Researcher: The target is the flagellar secretion chaperone FliS from Spirochaetales.

Target sequence: MNKTDRLKSYKETQIKTANQGKLIVMLYDGAIKYLNLALDSMNASDRHYDAISNNIIKVQDIVTELMISLDYERGGEISKNLFSLYVFMNRQLLEANIQKKINPINEVKTLLLELRSAWVEVSERRDMESRTGQRGGVNIAG

Starting binder: DDDDDDDDEESEEEKEKYLKEKRELLKQYKKINKEIVEEAKKTGGDEDDEILQELWEKEYEVEEKIVKVYDKLEDQ

Predicted starting complex, target first:
Amino acid sequence: MNKTDRLKSYKETQIKTANQGKLIVMLYDGAIKYLNLALDSMNASDRHYDAISNNIIKVQDIVTELMISLDYERGGEISKNLFSLYVFMNRQLLEANIQKKINPINEVKTLLLELRSAWVEVSERRDMESRTGQRGGVNIAG
Amino acid sequence: DDDDDDDDEESEEEKEKYLKEKRELLKQYKKINKEIVEEAKKTGGDEDDEILQELWEKEYEVEEKIVKVYDKLEDQ
């Protein structure tokens, strides 16, 4: 089992975790919801700082849970890249909370939306494979 | 000179070592992150807060260690 087999096995592992992908999309949707609530509070005339901080903290909690879940996606370049992005998000969210800045919140929202789109694509590819001919490629008696 | 068994056992043991280290570092990261949020909440986001700056430095150090662990796991 060498370089080509490792790469193919790695891709199959990503596909097989599409069930985890649905969970991840739900977490992203929750995080985006709280980001929008924080943005709404910042745009409100009273700019209630407790509400802003509370919603940002909820996003950070979700991002931290995403970091923890990387444990059983195991090591590799993808996990390292995702970890770095999640660390960046938490730093931006902390900066937004400390300095009451909108730009870091929007930056995190953009990243979450882009990542969410990628996870949805993986989930939709799995649905298409399951429907169209995964048995032909897998050779499972069916 | 021996079998793949010897190599497999050493590789598996080293991988387990790094996975354990990753888990410990993520515990530290989670704790530091909570402390940062709590401190920022207490100070109203005072950027000059000394405790907050110390916590950020600690978080950065742990993040670097986690990246190193990912590098080791990638080599496995």
């Amino acid at each position: 089992m060498n370089k080509t087999d490792r790469l193919k096995s790695y891709k199959e592992t990503q596909i097989k975790t599409a069930n985890q992908g649905k969970l991840i999309v739900m977490l992203y949707d929750g995080a985006i919801k709280y980001l929008n609530l924080a943005l709404d509070s910042m745009n409100a005339s009273d700019r209630h700082y407790d509400a802003i901080s509370n919603n940002i903290i909820k996003v950070q909690d979700i991002v931290t849970e995403l970091m923890i879940s990387l444990d059983y996606e195991r090591g590799g370049e993808i996990s390292k890249n995702l970890f770095s992005l999640y660390v960046f998000m938490n730093r931006q969210l902390l900066e937004a909370n400390i300095q009451k800045k909108i730009n870091p919140i929007n930056e995190v929202k953009t990243l979450l939306l882009e990542l969410r789109s990628a996870w949805v694509e993986v989930s939709e590819r799995r649905d298409m494979e399951s429907r169209t001919g995964q048995r032909g490629g897998v050779n499972i008696a069916g | 000179d021996d079998d793949d068994d010897d190599d497999d056992e050493e590789s598996e043991e080293e991988k387990e070592k790094y996975l354990k280290e990753k888990r410990e570092l993520l515990k530290q990261y989670k704790k530091i992150n909570k402390e940062i949020v709590e401190e920022a909440k207490k100070t109203g986001g005072d950027e000059d807060d000394e405790i907050l700056q110390e916590l950020w430095e600690k978080e950065y150090e742990v993040e670097e260690k986690i990246v190193k662990v990912y590098d080791k796991l990638e080599d496995q």

Modeller: All structures and binding effects discussed here are predicted, not measured.

Researcher: In the binder, K41 on helix 1 grazes target I57, and W56 on helix 2 rests against target L94. Could K41W with W56S weaken the interaction?

Modeller: Yes, weaker binding is predicted, with no reliable pose. Serine probably leaves L94 uncovered, though either mutation could be responsible.

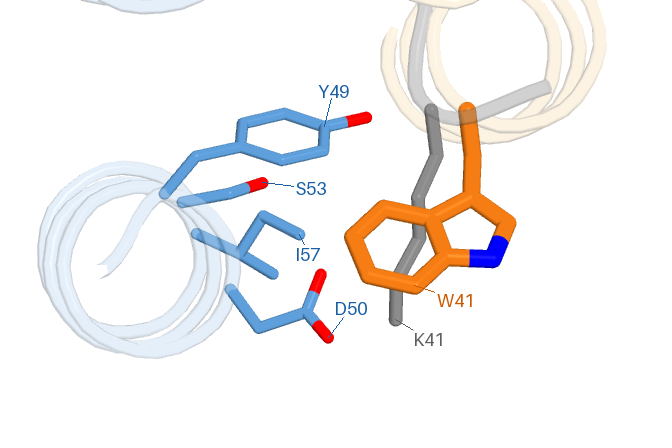
K41W overlaid on the earlier pose near target D50, S53 and I57, with the old side chain gray, the new one orange and target residues blue. Dashes in these pictures mark polar contacts in a single prediction; the discussion ignores those that don't recur across predictions.

Researcher: Binder K30 on helix 1 lies against target T64 and I68, and Y70 on helix 2 against target S79, K80 and F83. Do K30I and Y70E make a better or worse binder?

Modeller: A worse one, by prediction, and its placement is uncertain. Replacing a ring with a charge beside F83 may be costly, but the two effects aren't separated.

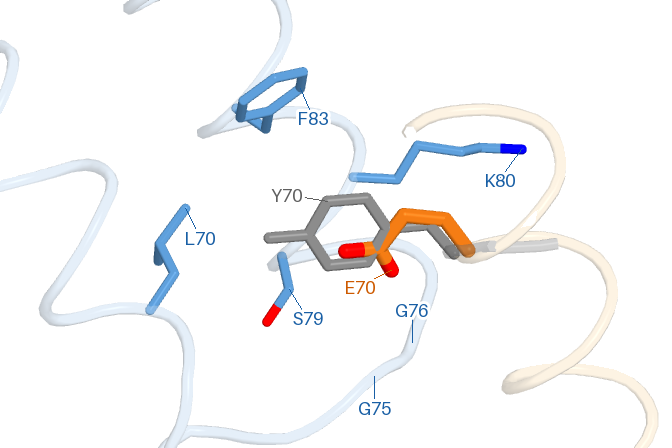
Y70E overlaid on the earlier pose, near target S79, K80 and F83.

Researcher: Binder E63 on helix 2 touches target V87 and forms a salt bridge with target R91. Does E63H at least match the current lead?

Modeller: No, it is predicted to fall short. No clear pose emerges, but mostly neutral histidine would likely forfeit the charge pairing.

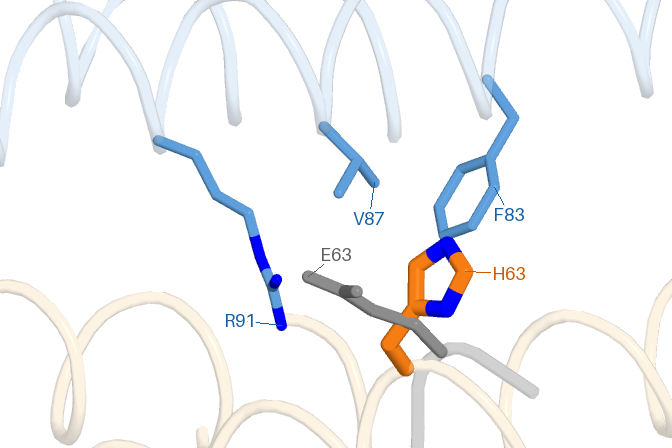
E63H with target F83, V87 and R91.

Researcher: Binder L26 on helix 1 brushes target M67 and F83, and loop residue G45 brushes target I98. Could L26V with G45S weaken binding?

Modeller: Yes, that is expected, and the pose is unresolved. Valine has less reach and serine restricts a loop more than glycine does, so either might contribute.

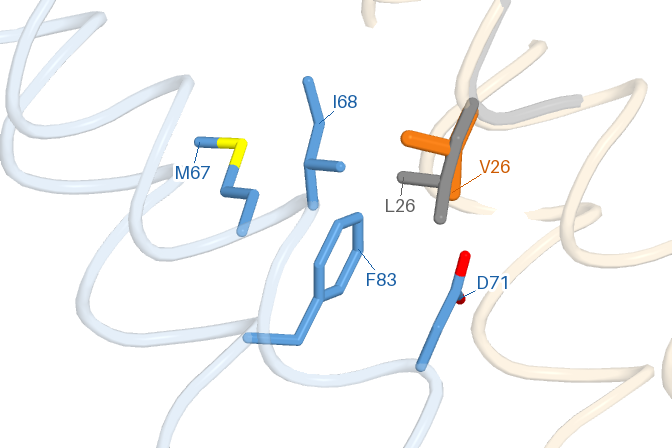
L26V overlaid on the earlier pose, near target M67, I68 and F83.

Researcher: Binder E74 on helix 2 touches target G76, close to the like charge of target E77. Is E74N better or worse?

Modeller: Worse in the prediction, with no dependable pose to explain it. Removing the repulsion is apparently not enough.

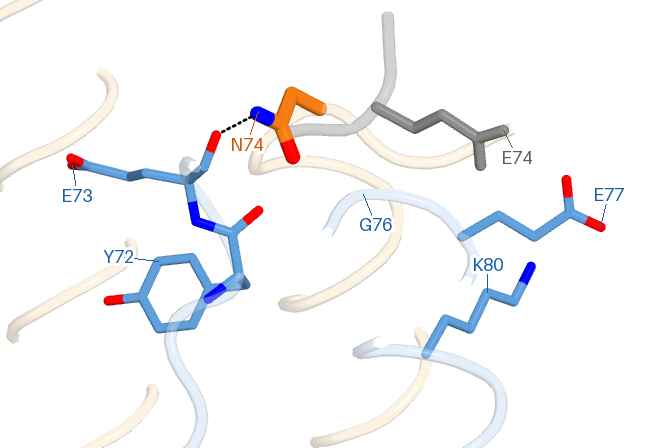
E74N with target G76, E77 and K80.

Researcher: Binder N33 on helix 1 hydrogen-bonds to target T64. Does N33G, paired with E74Q beside target G76, keep up with the current lead?

Modeller: No, it is predicted to fall behind, and its contacts are uncertain. Glycine removes the bonding side chain and may loosen the helix, though glutamine could share the blame.

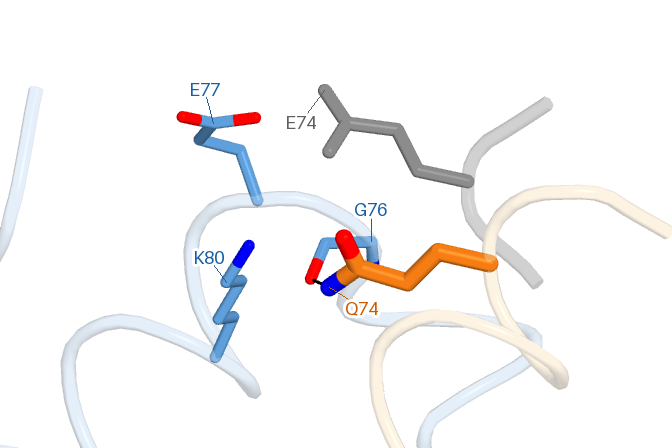
E74Q with target G76, E77 and K80.

Researcher: Binder D46 in the loop skims target I98, and Y60 on helix 2 skims target R91. Could D46E with Y60E weaken the interaction?

Modeller: Unlikely; predicted binding stays similar, and the starting design remains the current lead. E46 makes no lasting contact and E60 only grazes R91, suggesting both are peripheral in this pose.

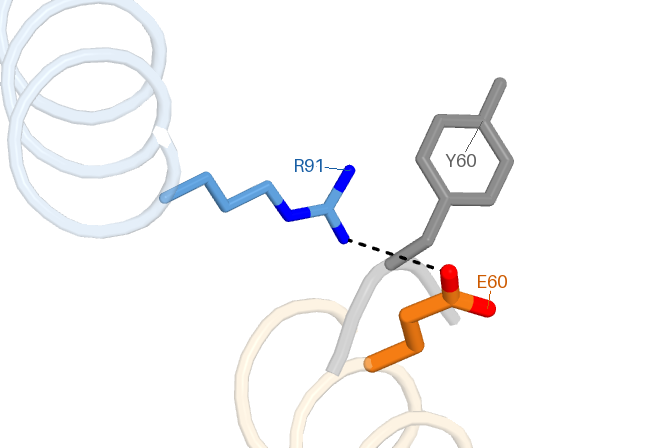
Y60E with target R91.

Researcher: Binder I36 on helix 1 sits against target L94. Does I36F help or hurt?

Modeller: It is predicted to hurt. The pose is unsettled, but the ring may be too bulky for the space isoleucine fills.

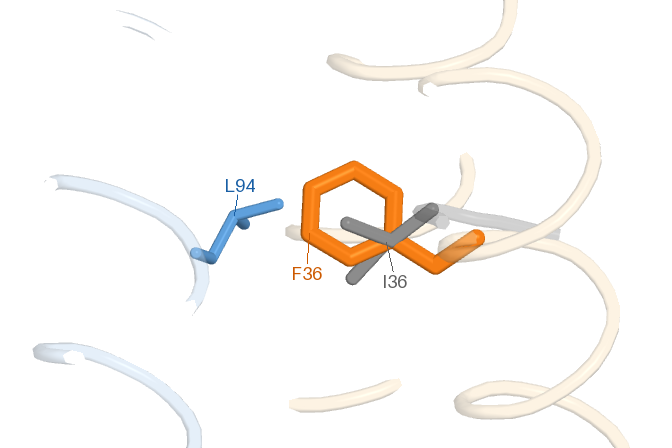
I36F with target L94.

Researcher: Binder E59 on helix 2 has no consistent target contact. Is E59Y at least as good as the current lead?

Modeller: Yes, it is predicted to surpass it by far, and becomes the current lead. Y59 settles against target L94, plausibly covering a hydrophobic patch that suits glutamate poorly.

The pose also shifts. Binder K15 pairs with target E73, binder K22 hydrogen-bonds to the backbone of target I68, and binder L26 meets target T64. Binder Y29 loses its hydrogen bond to target N90, while binder E74 escapes the repulsion of target E77.

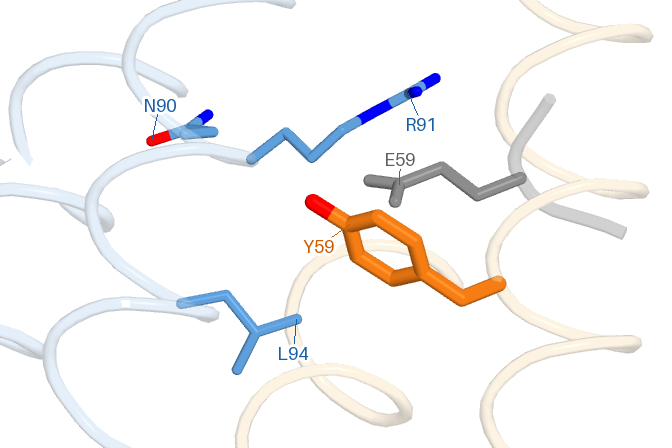
E59Y with target N90, R91 and L94.

Researcher: Binder V37 on helix 1 now touches target I57 and N97. Binder Y70 nestles among target L70, Y72, S79 and F83, hydrogen-bonding to the S79 backbone. Could V37T with Y70W weaken binding?

Modeller: Yes, the predicted loss is large. T37 only brushes target S53, L94 and N97, W70 keeps its neighbours without the hydrogen bond, and binder N33 leaves target L94. Threonine's polarity, tryptophan's bulk or both may disturb the fit.

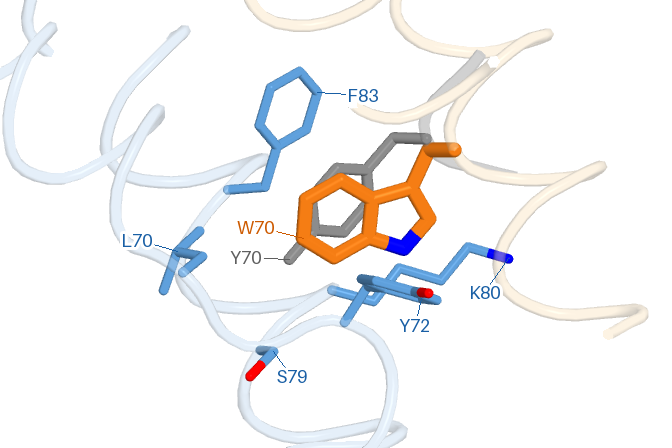
Y70W with target L70, Y72, S79 and F83.

Researcher: At that same site, is Y70F alone better or worse?

Modeller: Neither; predicted binding is comparable, and the tyrosine stays. F70 contacts target L70 and F83, and binder V67 also reaches F83. The hydroxyl seems dispensable in this design.

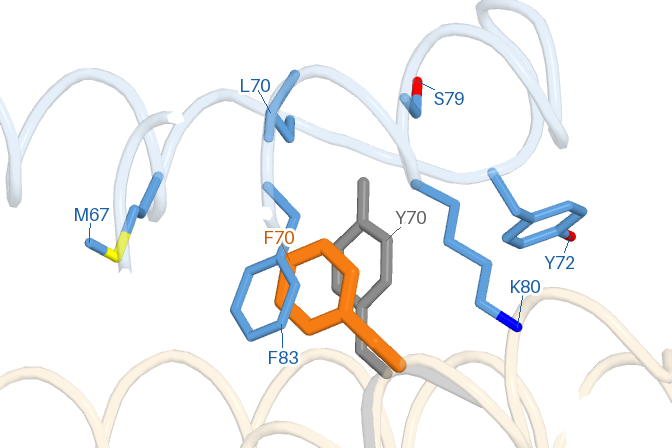
Y70F with target L70, Y72, S79 and F83.

Researcher: Binder E74 now leans on target K80. I need something as good as the current lead. Does E74V clear that bar?

Modeller: Yes, by a wide predicted margin, so it is carried forward. V74 fits against target Y72, G76 and K80. A compact nonpolar group probably suits this patch; asparagine fares poorly here, although in the earlier design.

Binder K30 gains a salt bridge to target D61, binder E63 presses against target R91, and binder Y70 gains a hydrogen bond to target S79. Binder K22 and V37 lose touch with target Y72 and N97, respectively.

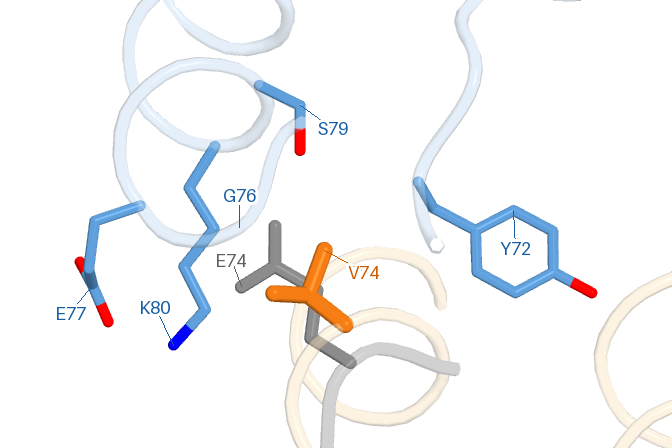
E74V with target Y72, G76 and K80.

Researcher: Binder Y70 now has that bond and touches target L70, Y72, S79, K80 and F83. Could Y70F weaken the interaction at this step?

Modeller: Yes, it is expected to. F70 keeps those neighbours but loses the bond, and new contacts from binder K22, Y29 and V37 don't compensate. The hydroxyl seems to matter once V74 is present, so a mutation's effect can depend on its surroundings.

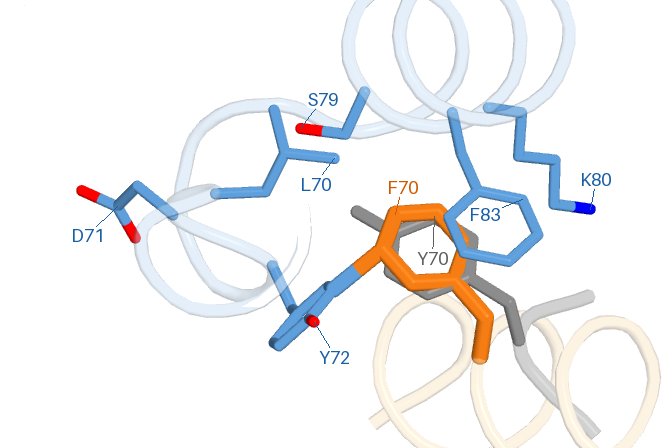
Y70F with target L70, Y72, S79, K80 and F83.

Researcher: On binder helix 1, R23 now has no stable partner, and Y29 rests on target N90. Do R23L and Y29R make a better or worse binder?

Modeller: A better one, by prediction, and both join the current lead. L23 meets target I68, R29 keeps the N90 contact, and binder K22 reaches target F83. The hydrophobic pairing with I68 is a plausible reason, but neither mutation is assessed alone.

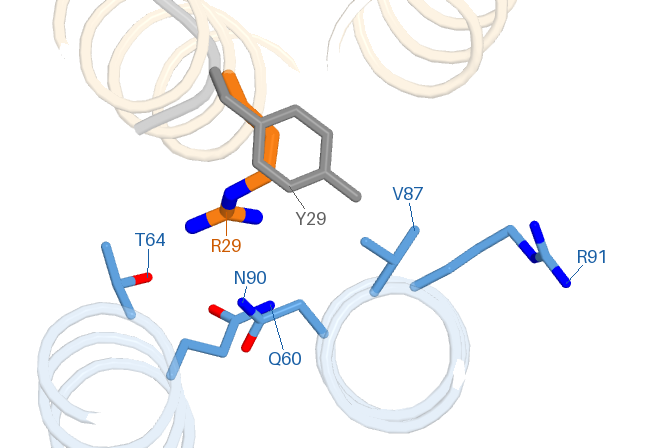
Y29R with target Q60, T64, V87 and N90.

Researcher: Binder D48 in the loop makes no sustained target contact. Does D48E measure up to the current lead?

Modeller: Yes, it is predicted to match it, but isn't kept. E48 also finds no partner, so lengthening the side chain with the same charge probably changes little.

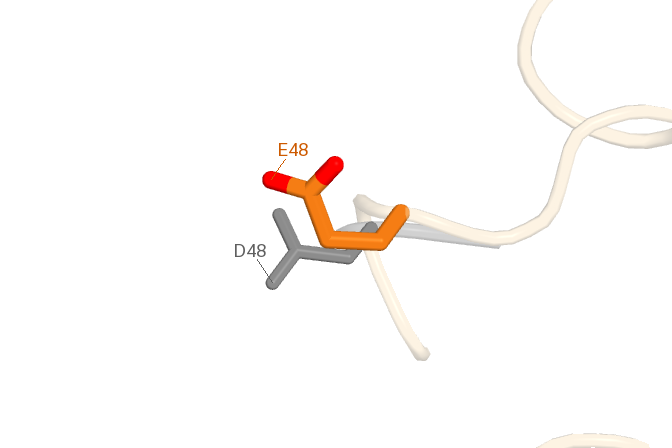
D48E, with no target residue close enough to be drawn.

Researcher: Binder N33 now hydrogen-bonds to target Q60 and touches target L94, while binder Y70 holds its site around target S79 and F83. Could N33G with Y70L weaken binding?

Modeller: Yes, a large drop is predicted. G33 only grazes L94, and the new leucine keeps target Y72, K80 and F83 but loses target L70 and S79. Both hydrogen bonds vanish, which likely contributes, though each mutation's share is unknown. Binder L19 and R29 also lose contacts, and a new salt bridge from binder D71 to target K80 doesn't make up the difference.

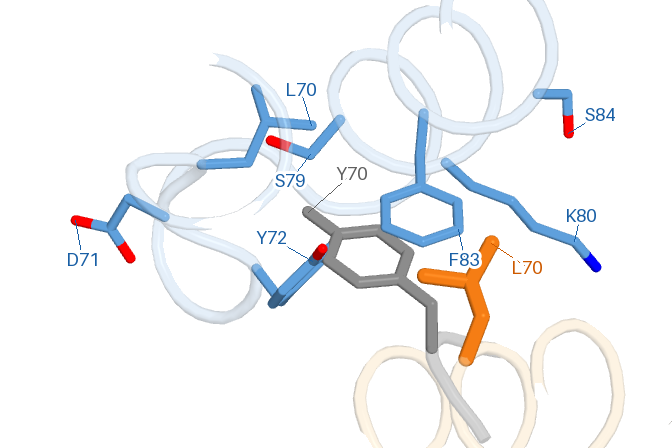
Y70L with target L70, Y72, S79, K80 and F83.

Researcher: Which design comes out best overall?

Modeller: The one carrying E59Y, E74V, R23L and Y29R. It is predicted to bind far better than the start, with a confidently modelled interface.

Final binder: DDDDDDDDEESEEEKEKYLKEKLELLKQRKKINKEIVEEAKKTGGDEDDEILQELWEKYYEVEEKIVKVYDKLVDQ

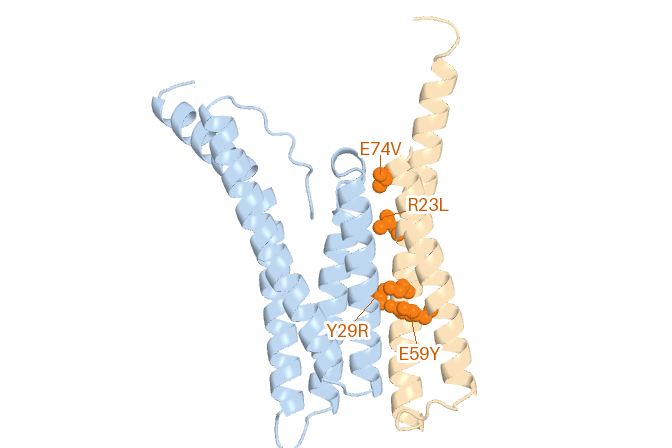
The final complex, with the target pale blue, the binder pale orange and side chains that differ from the start as orange spheres.

Researcher: What does this target want from a binder?

Modeller: The predictions favor two helices that cover its hydrophobic patches. Around target L94 and I98, that means binder I36, W56 and a tyrosine at 59. Around target Y72, G76 and F83, it means a compact nonpolar residue at binder 74 and tyrosine at 70, its hydroxyl reaching target S79. Binder leucines at 23 and 26 cover target I68. Polar partners flank these patches, with binder E63, K30 and N33 meeting target R91, D61 and Q60, respectively.

In the binder, the predictions disfavor phenylalanine at 36, histidine at 63, asparagine at 74 and, once V74 is present, phenylalanine at 70. Glycine at 33, threonine at 37, serine at 56 and glutamate, leucine or tryptophan at 70 also look risky, though that evidence comes only from paired mutations.